Designing a minibinder against the phosphocarrier protein HPr

An exposed methionine, flexible and oily, marks this site on HPr, a bacterial phosphocarrier protein from the Terrabacteria group. An isoleucine and a second methionine share its helix, and basic residues lie around them. All structures and binding outcomes described here are computed predictions, and none comes from an experiment.

The target sequence is: MEKNVTIINETGLHARPASMFVKKASEFKSSVELIHNGEKVNAKSIMGIMKLGLAKGTEVTIVTNGEDEELALNSMVELVENGFGEK

The starting binder, 94 residues long, is: SERERRRRRLVRELRELAREQGVDRAMDFLIRVGRRLAELNGEEELFDHFRRANEEQRARSGDDEFEDFLVTILEALMNEKGPEEVDRVMSEAR

Binder residues Ala38 in helix 2 and Leu46 and Phe50 in helix 3 gather around that methionine, target Met47. In binder helix 4, Ile73, Ala76 and Leu77 meet target Ile46, while Phe69 lies against target Ala15 and Arg16. Each trial makes replacements in the parent sequence, meaning the best binder so far. HPr residues are labelled as the target's, and all others belong to the binder.

Trial 1 combines Phe69Leu, Glu80Asp and Glu85Ser, and predicted affinity is lower. Leu69 still meets target Ala15 and Arg16, but the shorter Asp80 loses the hydrogen bond to target Ser45. Position 85 has no lasting contact either way. Gln57 also loses its hydrogen bond to the backbone of target Arg16, and Ile73 shifts from target Ile46 to Met50. No single replacement can be blamed.

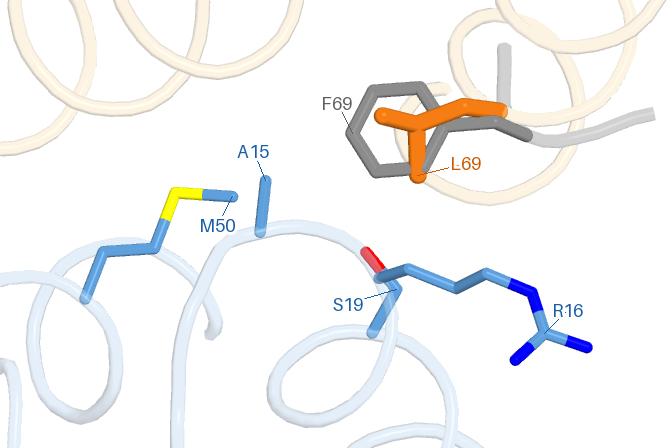
Phe69Leu beside target Ala15, Arg16, Ser19 and Met50, with the old side chain gray, the new one orange and target residues blue. Throughout, dashed lines are the polar contacts of just the one model drawn; the discussion ignores those that don't recur across predictions.

Trial 2, with Leu46Asn, Thr72Ala and Ala76Leu, is predicted to bind more weakly. Asn46 keeps target Met47 but gives up target Lys51, and Ala72 no longer reaches target Ser19. Leu76 spreads beyond target Ile46 onto Ser19, Val22 and Lys23, while Ala38 leaves target Met47 and Asn79 leaves target Ser26. Broader contact in one place can accompany losses elsewhere.

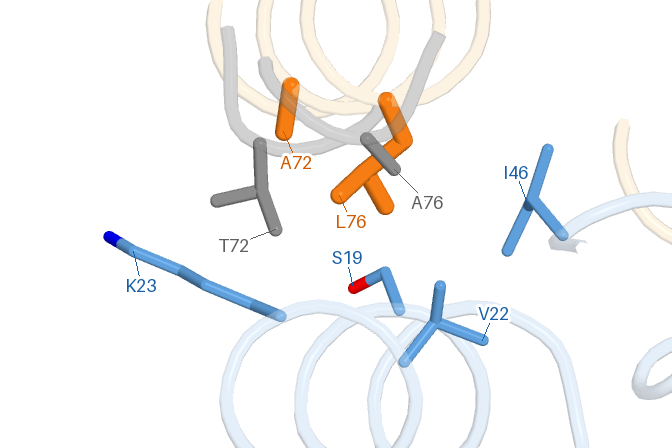
Ala76Leu and Thr72Ala with target Ser19, Val22, Lys23 and Ile46.

In trial 3, Ala53Gly leaves predicted affinity about the same. The alanine methyl in helix 3 rests on target Met50, whereas glycine only grazes target Ala15 and Met50. The methyl apparently contributes little, and the parent sequence stays as it is.

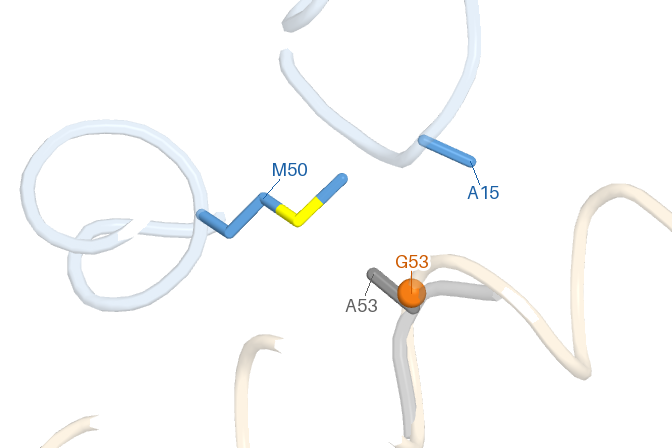
Ala53Gly with target Ala15 and Met50.

Trial 4 introduces Leu46Phe, Phe69Ala and Leu77Phe, a set predicted to be severely damaging. No reliable bound arrangement emerges, so the new contacts are unknown. Rings may crowd target Met47 and Ile46 where the leucines sat, and alanine may uncover target Ala15 and Arg16.

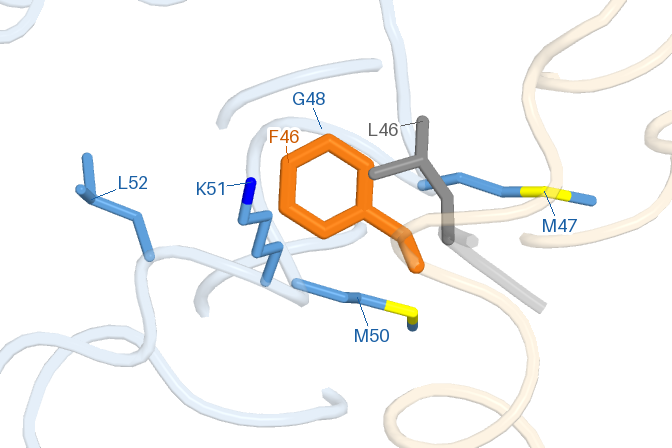
Leu46Phe, overlaid on the parent's pose, with target Met47, Gly48, Met50, Lys51 and Leu52.

With Leu77Trp in trial 5, predicted affinity is lower. The tryptophan keeps target Ile46 and extends to target Met47, while Ala38 loses that methionine and Phe69 gains target Met50. The bulky indole may be displacing packing that already fits.

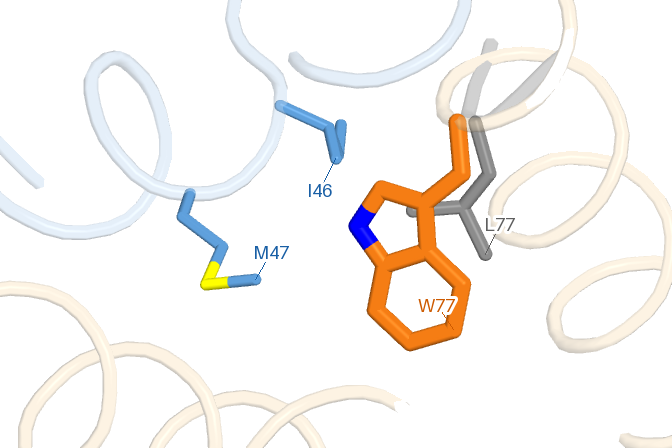
Leu77Trp with target Ile46 and Met47.

Trial 6 makes Ala38Trp, Phe69Tyr and Glu80Ile, and the variant is predicted to bind far more weakly. It cannot be placed on HPr with confidence. Added bulk beside target Met47, a new hydroxyl near target Ala15 and removal of the carboxylate that bonds to target Ser45 are all possible causes.

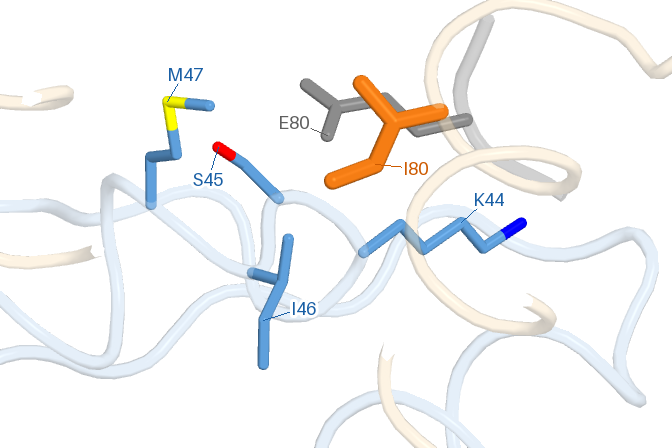
Glu80Ile, overlaid on the parent's pose, with target Lys44, Ser45, Ile46 and Met47.

Trial 7 brings together Glu45Tyr, Ala53Gly and Asn54Val, and is predicted to be advantageous. Within helix 3, Tyr45 loses the glutamate's faint contact with target Lys51, Gly53 loosens its contact with target Met50, and Val54 newly brushes that methionine. These contacts do not explain the gain. Since glycine alone was neutral, the other replacements or the combination presumably matter. All three enter the parent sequence.

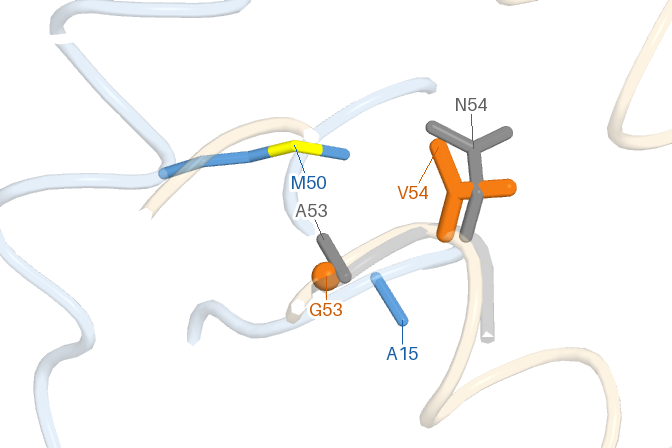
Ala53Gly and Asn54Val with target Ala15 and Met50.

Thr72Gln, in trial 8, is predicted to be tolerated, with no clear change. In the parent, this helix 4 threonine lies against target Ser19 and Lys23, whereas glutamine hydrogen-bonds to the serine. The trade seems even, and threonine stays.

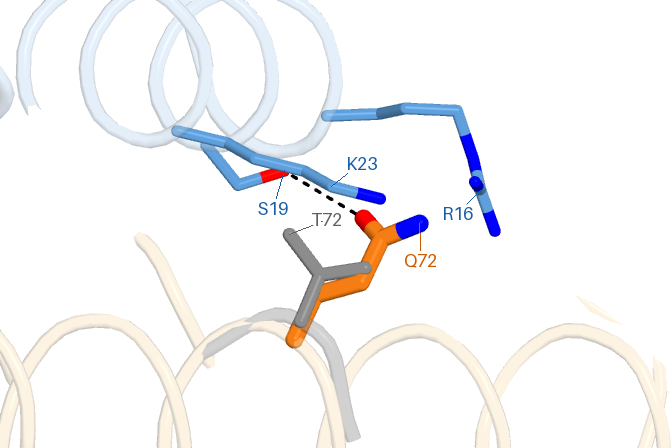
Thr72Gln with target Arg16, Ser19 and Lys23.

Trial 9 makes Gln57Glu, and predicted affinity is higher. The helix 3 glutamine touches target Ala15 and Arg16 and hydrogen-bonds to the arginine's backbone. Glutamate stays against the arginine and forms a salt bridge with it, and Glu65 gains a backbone hydrogen bond to the same residue. A negative charge of nearly unchanged shape plausibly suits this basic part of HPr. Glu57 is carried forward.

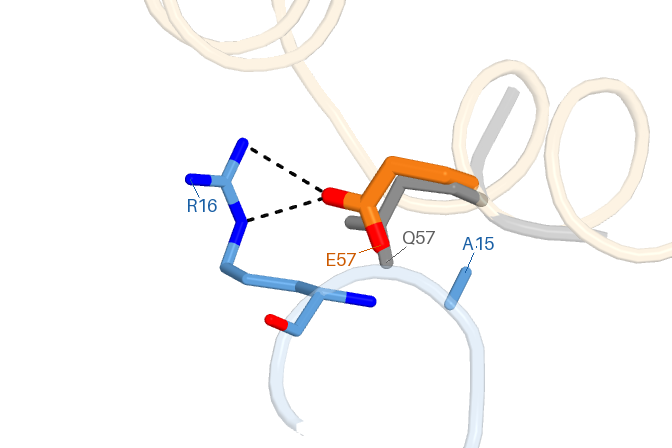
Gln57Glu with target Ala15 and Arg16.

In trial 10, Leu46Trp gives a much lower predicted affinity. Like leucine, tryptophan contacts target Met47 and Lys51. Elsewhere, Glu80 gains a hydrogen bond to the backbone of target Ile46, and Asn79 parts from target Ser26. The large ring may shift how the binder sits, although these modest changes hardly account for so large a loss.

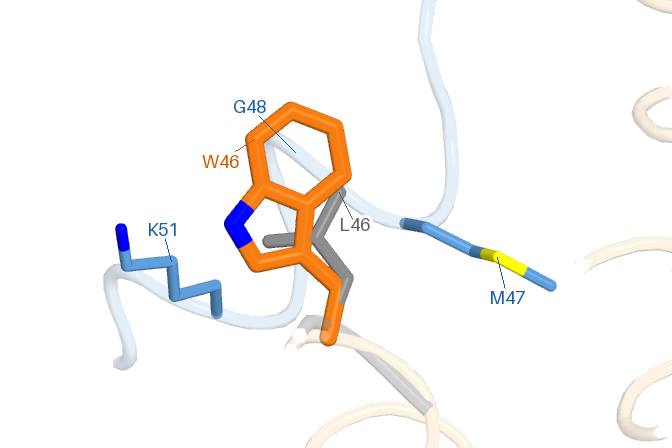
Leu46Trp with target Met47, Gly48 and Lys51.

Trial 11, Ser91Ala, makes no appreciable difference to predicted binding. Neither side chain at this helix 5 position keeps contact with HPr, and serine is retained.

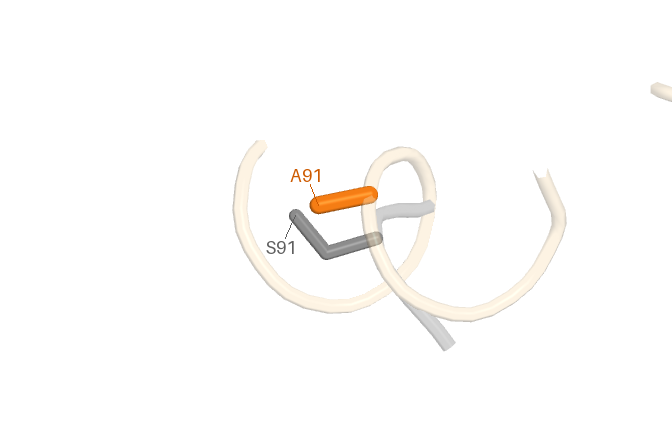
Ser91Ala, with no target residue near enough to draw.

His49Tyr, Ile73Arg and Asn79Arg make up trial 12 and are predicted to be highly damaging. The model offers no dependable complex. In the parent, these positions meet target Lys51, Ile46 and Ser26 respectively. Putting a charge against the nonpolar isoleucine is a plausible problem, though it is not tested alone.

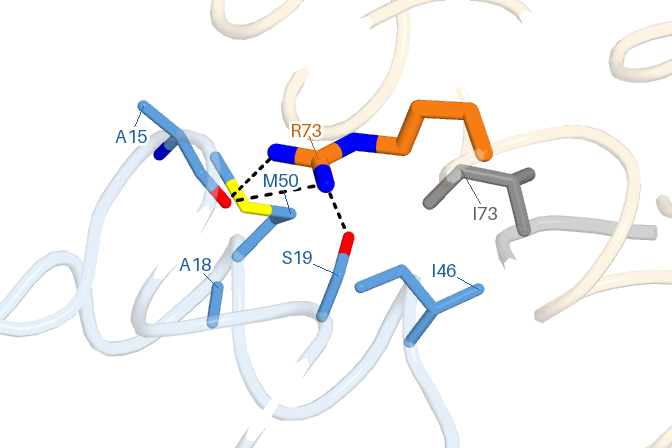
Ile73Arg with target Ala15, Ala18, Ser19, Ile46 and Met50.

Trial 13 carries His49Glu, Phe50Lys and Gly53Tyr, and predicted affinity is far lower. Its position on HPr is uncertain. Lysine removes an aromatic partner of target Met47, tyrosine may lack room near target Met50, and any attraction between Glu49 and target Lys51 apparently fails to compensate.

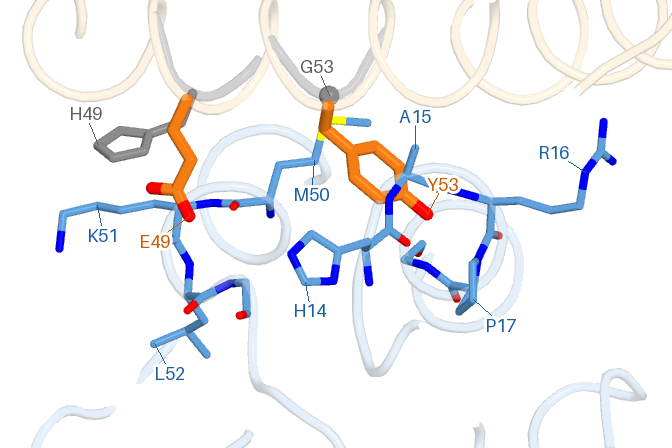
Gly53Tyr and His49Glu, overlaid on the parent's pose, with target residues including Ala15, Arg16, Met50 and Lys51.

Arg60Gln, in trial 14, is predicted to bind about as well as the parent sequence and is not kept. This helix 3 position loses contact with target Thr11. The Glu57 salt bridge and Glu65 hydrogen bond to target Arg16 also disappear, which cautions against crediting the gain in trial 9 to those particular bonds. General charge complementarity may matter more.

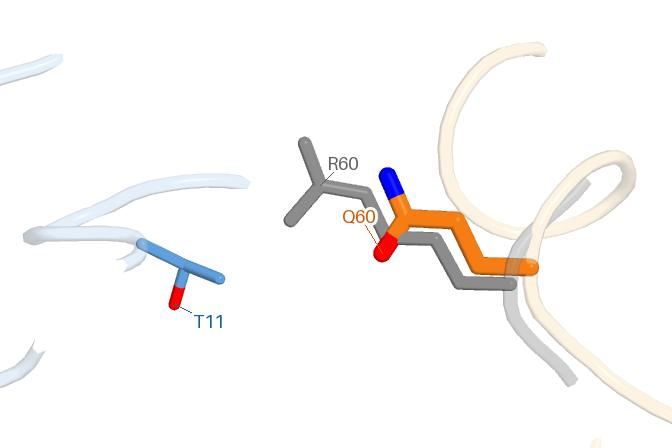
Arg60Gln with target Thr11.

With Ala76Asn in trial 15, the design is predicted to bind more tightly. Asparagine keeps alanine's contact with target Ile46 and adds target Val22. Neighbouring Glu75 regains a salt bridge to target Lys23 seen in the starting design. A modestly larger side chain may fill this space without disturbing its surroundings. Asn76 joins the parent sequence.

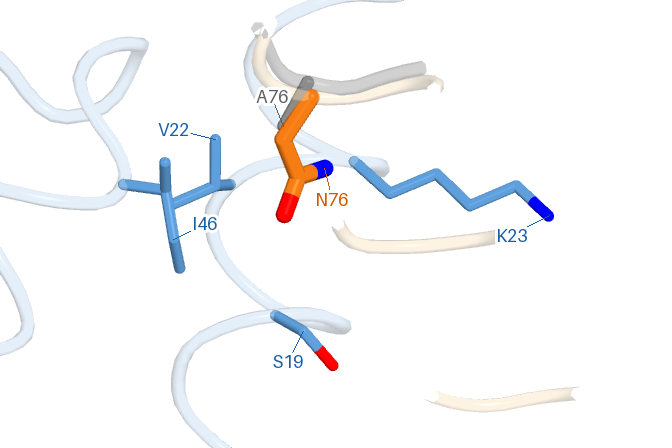
Ala76Asn with target Ser19, Val22, Lys23 and Ile46.

Trial 16, Asn76Leu, is predicted to be damaging. Leucine keeps target Val22 and Ile46 and adds target Ser19 and Lys23. However, Ala38 loses target Met47, Phe69 loses target Ser19, and Glu65 loses its bond to target Arg16. The smaller, polar amide seems to fit where leucine unsettles the wider interface.

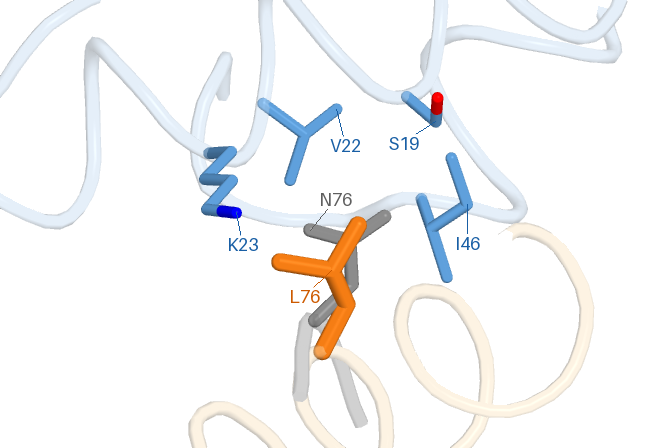
Asn76Leu with target Ser19, Val22, Lys23 and Ile46.

In trial 17, His49Tyr, Glu57Gln and Asn76Leu together lower predicted affinity. Tyr49 preserves contact with target Lys51, Gln57 exchanges the salt bridge to target Arg16 for a bond to its backbone, and Leu76 spreads as before. Phe69 and Thr72 leave target Ser19, and the Glu65 bond is lost. The result agrees with trials 9 and 16 but says little about the tyrosine.

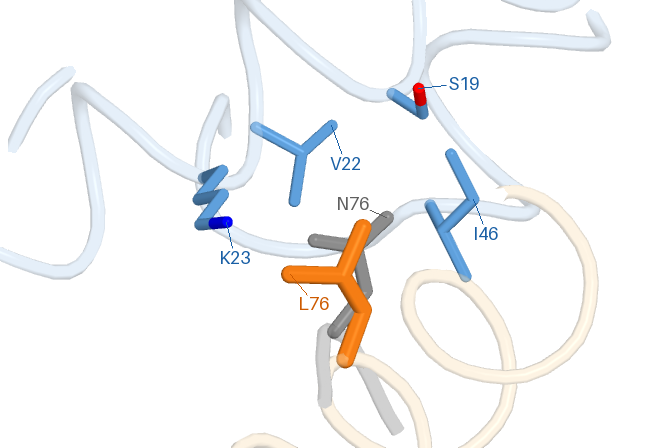
Asn76Leu in this variant, beside target Ser19, Val22, Lys23 and Ile46.

Trial 18 makes Glu75Asp, and predicted affinity is essentially unchanged. The shorter acid on helix 4 loses the salt bridge to target Lys23, suggesting that this bridge is not the main source of the gain in trial 15. Glutamate stays.

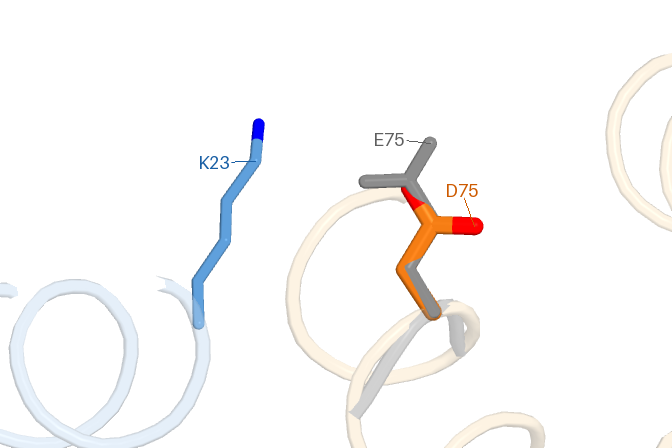
Glu75Asp with target Lys23.

The best design is the one from trial 15, carrying Glu45Tyr, Ala53Gly, Asn54Val, Gln57Glu and Ala76Asn. Its interface is modelled with confidence, and its predicted affinity is far higher than that of the starting binder.

Its sequence is: SERERRRRRLVRELRELAREQGVDRAMDFLIRVGRRLAELNGEEYLFDHFRRGVEEERARSGDDEFEDFLVTILENLMNEKGPEEVDRVMSEAR

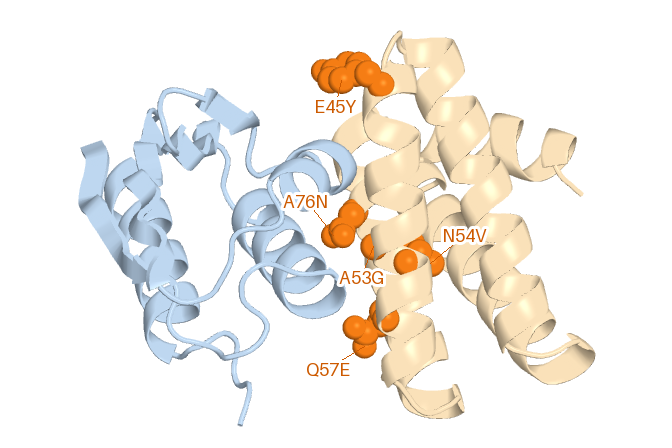
The whole final complex, with the target pale blue, the binder pale orange and side chains that differ from the start as orange spheres.

The predictions favor a binder that covers target Met47 with Ala38, Leu46 and Phe50, and target Ile46 with Ile73 and Leu77, while Phe69 lies over target Ala15, Arg16 and Ser19. Leucine is preferred to tryptophan at both 46 and 77. Support for the other nonpolar positions is less direct, since they change only in combinations. Around this core, the predictions favor glutamate at 57 facing target Arg16, and a compact asparagine at 76 against target Val22 and Ile46. Tyr45, Gly53 and Val54 are favored as a group, and positions 60, 72, 75 and 91 tolerate the replacements tried singly. The changes to avoid are leucine at 76, oversized rings in the core and, probably, positive charges at 50 or 73.